A binder for this bacterial DUF1330 domain-containing protein faced a mixed chemical problem. The site combined a helical surface, a neighboring sheet and connecting loops, with nonpolar side chains lying among charged ones. Covering such a surface means shielding its greasy parts from water without leaving a charge buried and unpaired. All structures here were modelled, and every effect on binding is a prediction drawn from them, not a measurement.

Target sequence: MSKAYWVVRVSVKDEQGYPEYLAAAGAAFKQFGAKFIVRGGKFDLMEGSARERNVVVEFKDRTTAFACYESPEYRAAKAIRQKYADADLIIIDGAAD

Starting binder, a minibinder of 63 residues: PSAAEDLAQIARLEAVLAEYNQEKREIRARGGSVSSYGSPMMYDEAQIEMVRRRLRQLYRRQQ

Predicted complex (target, then binder):
Amino acid sequence: MSKAYWVVRVSVKDEQGYPEYLAAAGAAFKQFGAKFIVRGGKFDLMEGSARERNVVVEFKDRTTAFACYESPEYRAAKAIRQKYADADLIIIDGAAD
Amino acid sequence: PSAAEDLAQIARLEAVLAEYNQEKREIRARGGSVSSYGSPMMYDEAQIEMVRRRLRQLYRRQQ
């Protein structure tokens, strides 16, 4: 089975409020074994457009990546995030292995 | 926001700092770097700095 990933591009609109999302989301990420392989690292815009933060979260498989997103814990965190940030989030399969 | 709501937020943000510090201790205990590529850490220093700034604001309001 291949791993699966959240690929997330984030613009934080309210730095004072955003920490509440970080607190709420941590429980979900921990519960579902999330591994942050890219976490707001320095990046260079080579073509097109980008948001200010770029995150890649690795999960054991596609089922787990979706279960995290659909969990009550992450749904609550998402509601907070949407007040303080704009985000583009996809769930994508890793390369076959 | 009410004083009770502020206290709850403080507790949640302090837990974030505790988790971050625990992860750092575990990585250092294994002889690794806290900023190593591919680290399982949930928070980076920029996020933790946002948390610290927010906590300072909340602590000031606890007067």

The binder presented two helices and the loop between them. Each design was built on the baseline, the best sequence up to that point, and compared with it.

## Design 1: position 51

Phenylalanine was put in place of Val51, which lay in the binder's second helix against target Pro19. The design was predicted to bind more weakly and was set aside. The ring reached target Pro19, Leu22 and Ala23, but the pose shifted, breaking the salt bridge from binder Asp44 to target Arg53. The larger side chain probably gained its contacts by displacing its neighbors.

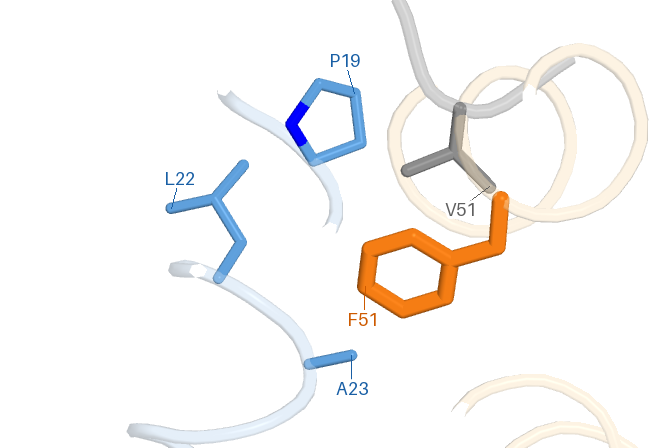
Phenylalanine in place of Val51 near target Pro19, Leu22 and Ala23, with the old side chain gray, the new one orange and target residues blue. Each close-up shows one of several predicted models, with close polar atoms joined by dashes; some don't hold up in repeat predictions, and the text doesn't count them.

## Design 2: position 39

Proline replaced Ser39, a binder loop residue that only grazed target Phe36 and Arg39. Predicted affinity was essentially unchanged, and serine stayed. Proline made no lasting target contact, although binder Gln9 gained a hydrogen bond to target Glu20. The loop apparently tolerated the stiffer residue without profiting from it.

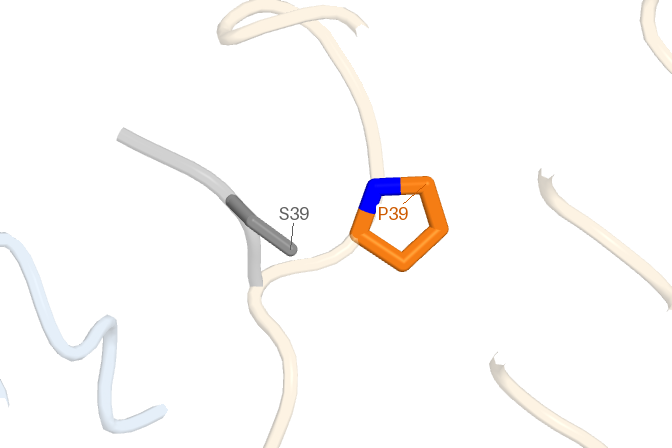
Proline in place of Ser39, with the old binder laid onto the new pose and no target residue close enough to draw.

## Design 3: positions 38 and 41

The binder loop received glutamate in place of Gly38, which brushed target Lys35 and Phe36, and arginine in place of Met41, whose backbone hydrogen-bonded to target Arg39. The design ranked about level with the baseline and was not kept. The glutamate found no steady partner. The arginine preserved the backbone bond and lay against target Arg39, where repulsion between like charges may have offset the extra packing.

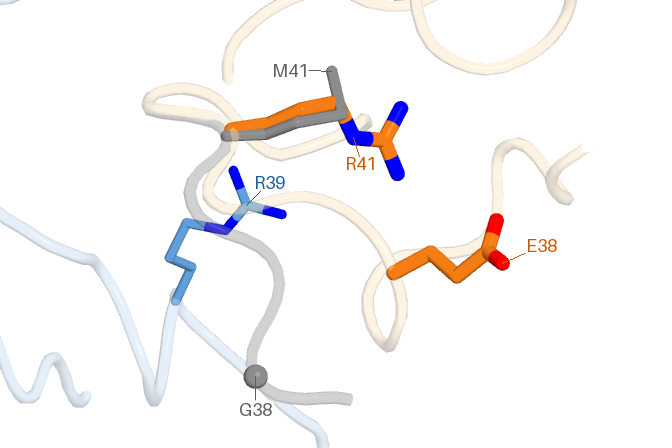
Arginine in place of Met41 and glutamate in place of Gly38, with target Arg39.

## Design 4: positions 13 and 19

In the binder's first helix, arginine replaced Leu13, which rested on target Pro19, and isoleucine replaced Glu19, which formed a salt bridge with target Lys30. The design ranked far lower and was discarded. It could not be placed reliably on the target. Losing a nonpolar contact and an ion pair together could account for this, but their shares could not be separated.

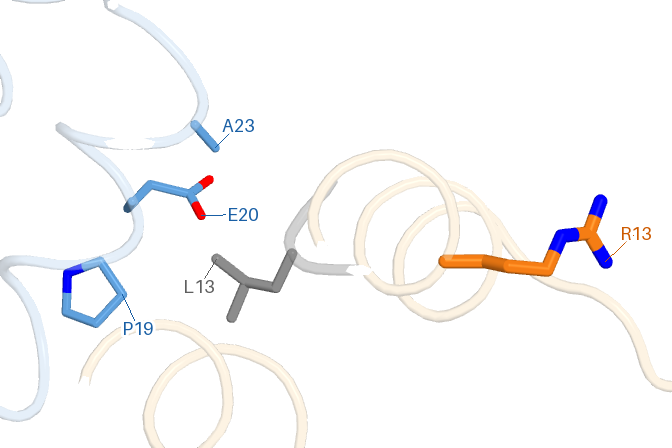
Arginine in place of Leu13, with the variant laid onto the earlier design's pose beside target Pro19, Glu20 and Ala23.

## Design 5: positions 41 and 50

Alanine took the place of binder Met41, whose backbone bonded to target Arg39, and serine that of Met50, which lay against target Glu15 and Tyr18. The pair was predicted to diminish binding greatly, so both methionines remained. No trustworthy pose emerged. Alanine can still make backbone bonds, which cast more suspicion on the short, polar serine without proving it responsible.

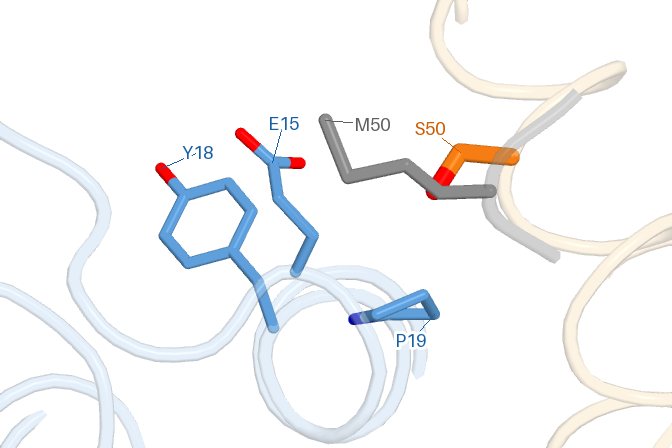
Serine in place of Met50, with target Glu15, Tyr18 and Pro19.

## Design 6: position 47

Glutamate was put in place of Gln47, which sat in the binder's second helix against target Leu22 and Arg53. Predicted affinity rose, and this design became the baseline. Glutamate retained both contacts and added a salt bridge to target Arg53, while binder Met42 gained contact with target Phe29. Being nearly the same shape as glutamine, it probably supplied a complementary charge at little cost to the fit.

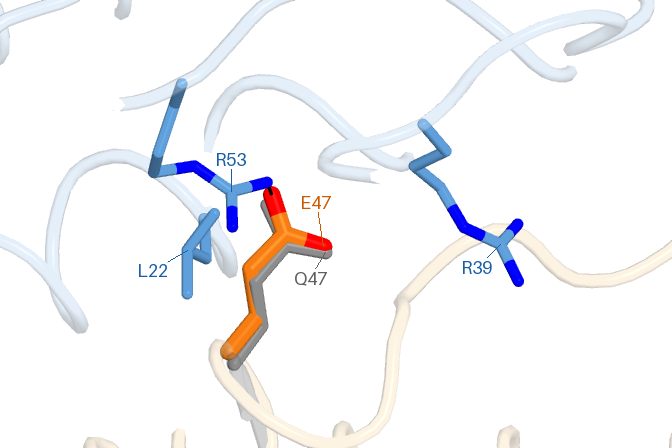
Glutamate in place of Gln47, with target Leu22, Arg39 and Arg53.

## Design 7: positions 42 and 50

Tyrosine replaced binder Met42, which covered target Gly26, Phe29, Lys30 and Phe36, and serine replaced Met50, which contacted target Val12, Glu15 and Tyr18. The modelled interface deteriorated sharply, and the baseline stood. Both new side chains merely skimmed the target, and binder Tyr43 and Val51 lost their packing. Either an ill-fitting ring or a gap left by serine could have unseated the binder.

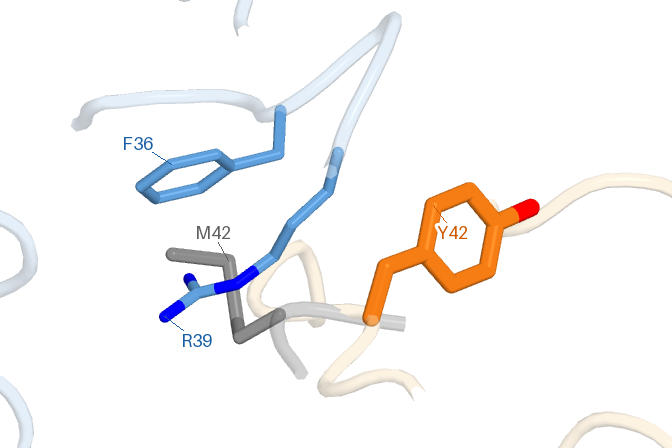
Tyrosine in place of Met42, with the old binder laid onto the new pose near target Phe36 and Arg39.

## Design 8: positions 38 and 54

This design carried tyrosine in place of binder Gly38, which lightly touched target Lys35, and leucine in place of Arg54, which lay against target Gln16 and hydrogen-bonded to its backbone. It was predicted to bind much more weakly and was dropped. Tyrosine met target Lys35 and Ile37, and leucine met Pro19, but the bond to Gln16 was gone. That loss, or reduced loop flexibility, may have outweighed the new packing.

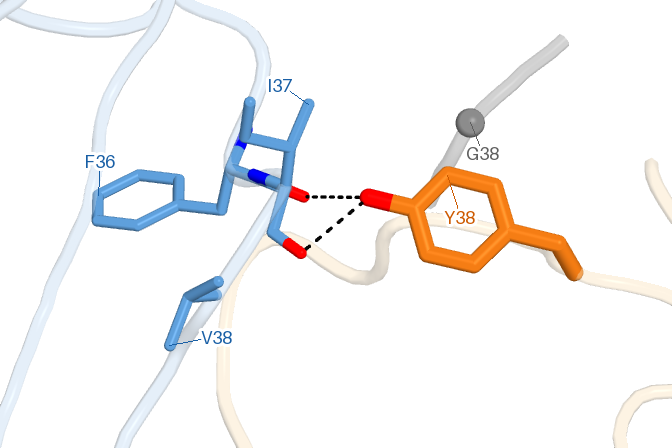
Tyrosine in place of Gly38, with the old binder laid onto the new pose near target Phe36, Ile37 and Val38.

## Design 9: positions 12 and 51

Glutamate replaced binder Arg12, at the edge of target Glu20 and Ala23, and phenylalanine replaced Val51, which sat on target Pro19. Predicted affinity fell steeply, and neither substitution was retained. No dependable pose was found. Phenylalanine had already been unfavorable alone, and an acid near target Glu20 plausibly added repulsion to crowding.

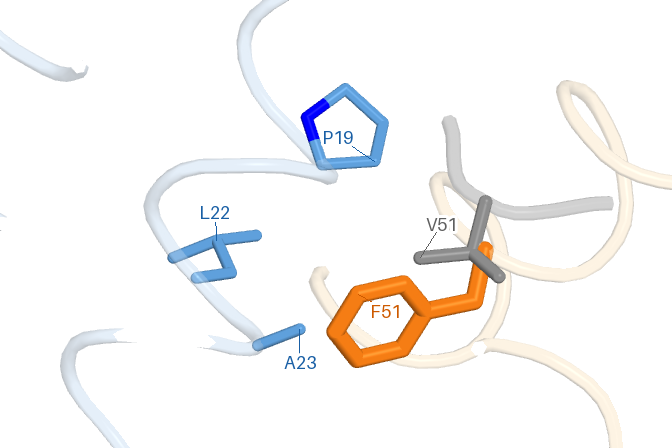
Phenylalanine in place of Val51, with target Pro19, Leu22 and Ala23.

## Design 10: positions 9 and 19

Histidine was put in place of binder Gln9, which grazed target Glu20, and aspartate in place of Glu19, the partner of target Lys30. The ranking scarcely moved, leaving the baseline in place. Histidine remained peripheral and the shorter acid still formed the salt bridge, so the interface chemistry seemed much as before.

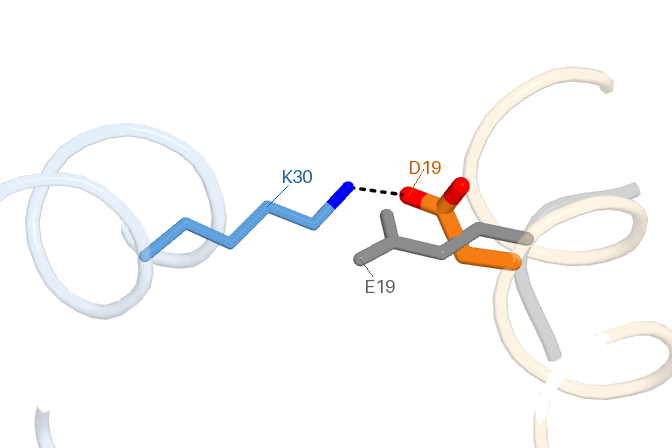
Aspartate in place of Glu19, with target Lys30.

## Design 11: position 46

Valine replaced Ala46, a residue of the binder's second helix in slight contact with target Arg53. Predicted binding held steady, and alanine was retained. Valine touched the arginine just as lightly, suggesting that its extra carbons had little to pack against. A new backbone hydrogen bond from binder Met42 to target Arg39 brought no evident benefit.

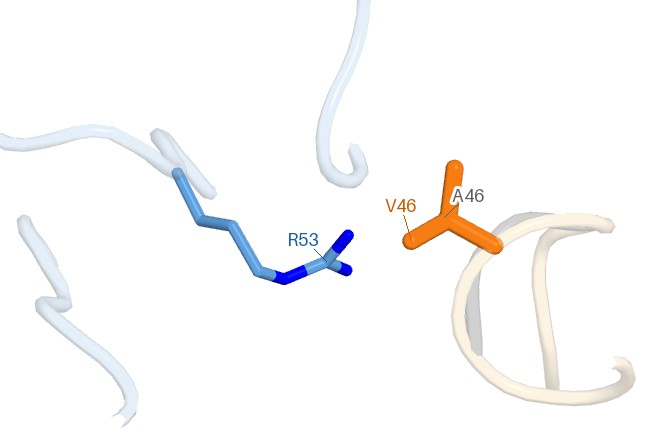
Valine in place of Ala46, with target Arg53.

## Design 12: positions 23 and 42

Threonine replaced Glu23, a residue of the binder's first helix with no stable target contact, and isoleucine replaced Met42, which spanned target Gly26, Phe29, Lys30 and Phe36. The design was predicted to bind more tightly, and both substitutions entered the baseline. Threonine stayed off the target, while isoleucine kept only Gly26 and Phe36. A less flexible side chain might have settled the loop, but the contacts did not explain the gain or assign it to either substitution.

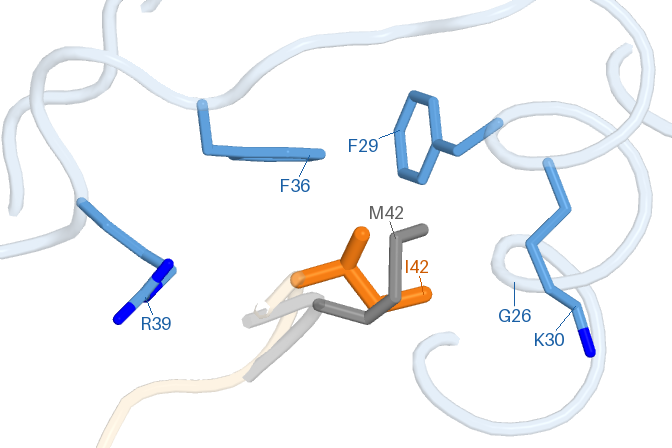
Isoleucine in place of Met42, with target Gly26, Phe29, Lys30, Phe36 and Arg39.

## Design 13: positions 19 and 37

The binder received phenylalanine in place of Glu19, which paired with target Lys30, and tryptophan in place of Tyr37, which lay on target Ile37 and hydrogen-bonded to Glu58. Predicted affinity stayed about the same, and the pair was not adopted. Phenylalanine rested against the lysine, tryptophan lost steady contact, and binder Tyr43 gained a hydrogen bond to the backbone of target Leu22. The lost polar interactions appeared dispensable, or were compensated.

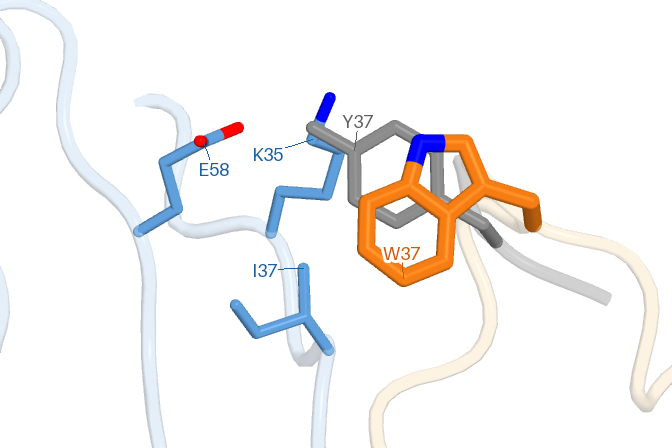
Tryptophan in place of Tyr37, with target Lys35, Ile37 and Glu58.

## Design 14: position 50

Glutamine alone was put in place of binder Met50, which nestled against target Val12, Glu15 and Tyr18. The design ranked far lower, and methionine stayed. Glutamine made only glancing contacts, and neighboring binder Val51 came away from target Pro19. Since glutamine is about as long as methionine, the patch probably required nonpolar character as well as reach, consistent with both serine-containing designs.

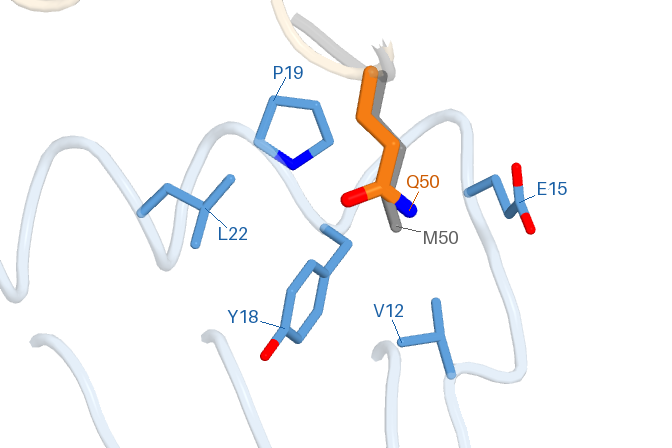
Glutamine in place of Met50, with target Val12, Glu15, Tyr18, Pro19 and Leu22.

## Design 15: position 19

Glutamine replaced binder Glu19, removing the charge that paired with target Lys30. The modelled interface was neither better nor worse, so the baseline was unchanged. A hydrogen bond to the lysine succeeded the salt bridge. This position had now accepted acidic, neutral and aromatic residues, which suggested that arginine in place of Leu13 was the likelier problem in design 4.

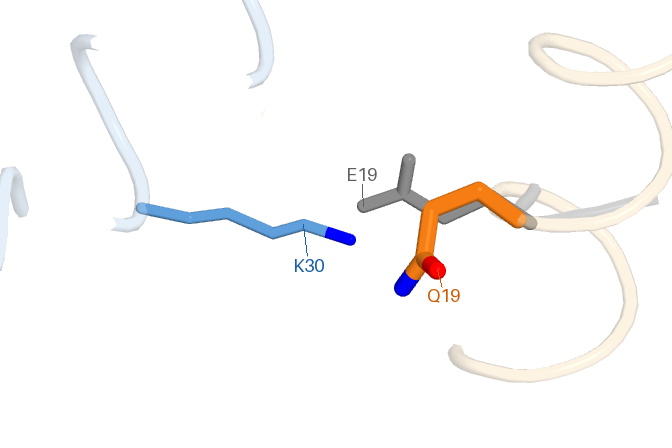
Glutamine in place of Glu19, with target Lys30.

## Design 16: positions 13 and 54

Methionine was put in place of binder Leu13, which contacted target Pro19, and lysine in place of Arg54, which contacted target Gln16. The design ranked alongside the baseline without displacing it. Methionine kept Pro19 and reached target Glu20, while lysine touched target Gln16 and Pro19 and bonded to the Gln16 backbone. Each substitution preserved the character of its position, which probably explained the tolerance.

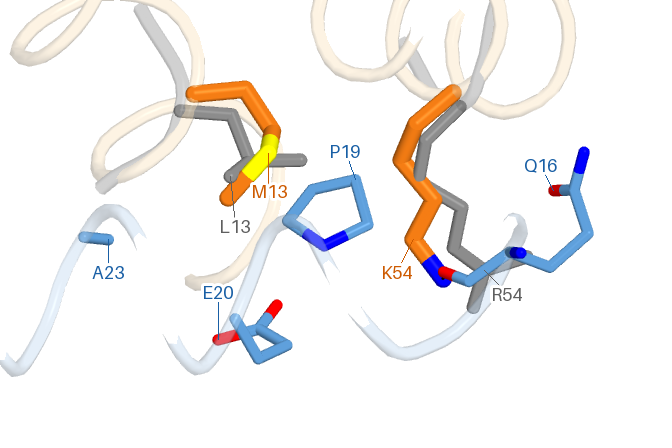
Methionine in place of Leu13 and lysine in place of Arg54, with target Gln16, Pro19, Glu20 and Ala23.

## Design 17: positions 20 and 33

Glutamine replaced Tyr20 in the binder's first helix, and aspartate replaced Ser33 in its loop. Neither original residue had a steady target contact. The pair was predicted to boost binding and was carried into the baseline.

The new residues also stayed off the target, but the loop contacts changed. Binder Gly38 formed a backbone-to-backbone hydrogen bond with target Phe36, and binder Pro40 settled on target Phe29 and Phe36. Meanwhile, binder Tyr37 left target Ile37 and binder Ile42 left target Gly26. One or both substitutions may have acted indirectly, by favoring a better-fitting loop conformation.

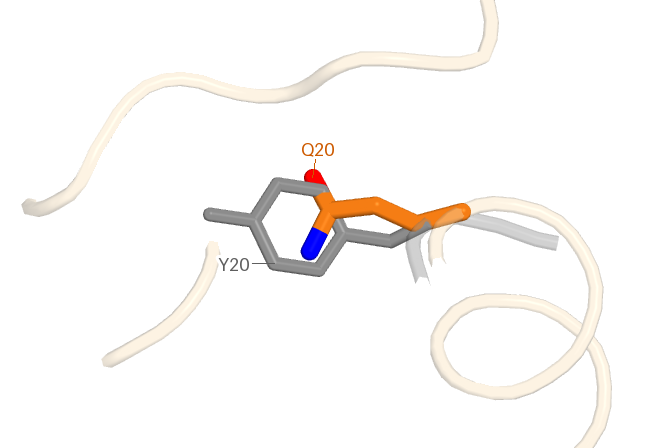
Glutamine in place of Tyr20, with no target residue close enough to draw.

## Design 18: positions 47 and 53

Phenylalanine replaced binder Glu47, which lay on target Leu22 and by now formed salt bridges with target Arg39 and Arg53. Tyrosine replaced the binder's own Arg53, which paired with target Glu15. Predicted affinity fell greatly, and the design was rejected. Phenylalanine contacted target Pro19 and Leu22, and tyrosine only brushed target Gln16. Nonpolar packing seemingly could not replace the lost ion pairs, although the two effects were not separated.

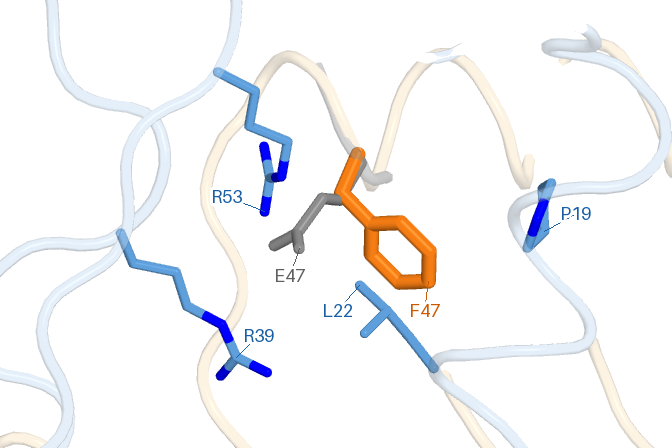
Phenylalanine in place of Glu47, with target Pro19, Leu22, Arg39 and Arg53.

## Design 19: position 54

Tyrosine was put in place of binder Arg54, which lay against target Gln16. The design was predicted to bind far more weakly, and arginine remained. Tyrosine still contacted Gln16, but binder Gln9 and Arg12 lost target Glu20, and binder Leu13 lost target Pro19. Considered with the lysine and leucine designs, this suggested that a long, flexible, basic side chain best allowed both helices to sit on the target.

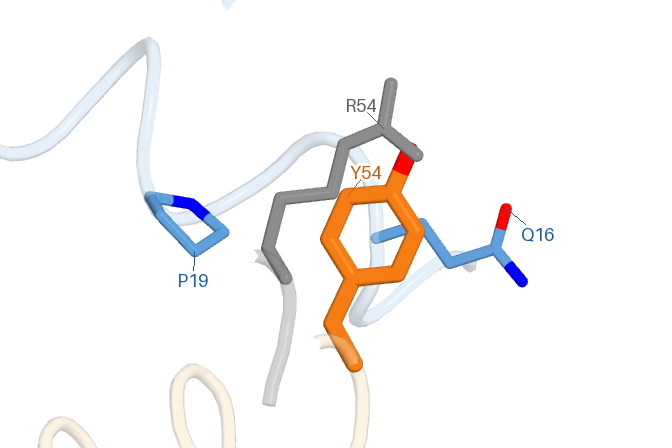
Tyrosine in place of Arg54, with target Gln16 and Pro19.

## What the target favored

The best binder was design 17, which ranked far higher than the start and had a confidently modelled interface. It carried glutamine in place of Tyr20, threonine in place of Glu23, aspartate in place of Ser33, isoleucine in place of Met42 and glutamate in place of Gln47.

Final sequence: PSAAEDLAQIARLEAVLAEQNQTKREIRARGGDVSSYGSPMIYDEAEIEMVRRRLRQLYRRQQ

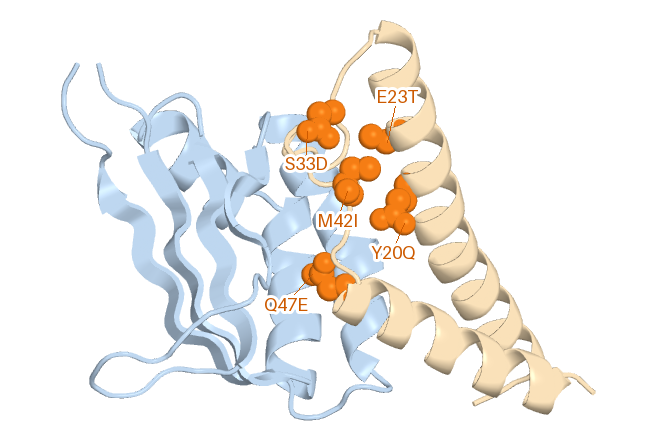
The final complex, with the target pale blue, the binder pale orange and the side chains that differ from the start as orange spheres.

The predictions favored a second helix with glutamate at binder position 47 facing target Arg39 and Arg53, methionine at 50 against target Glu15 and Tyr18, compact valine at 51 on target Pro19, and arginine or lysine at 54 beside target Gln16. Binder Asp44 and Arg53 supplied further salt bridges, though neither was varied alone. In the first helix, leucine or methionine suited position 13, while position 19 was permissive. The favored loop laid binder Pro40 on target Phe29 and Phe36 and made backbone bonds to target Phe36 and Arg39, possibly helped by residues outside the interface.

The predictions disfavored polar residues at binder position 50, aromatic rings at 51 or 54, and the joint loss of the charges at 47 and 53. They rewarded matched charge and a close fit more consistently than added bulk.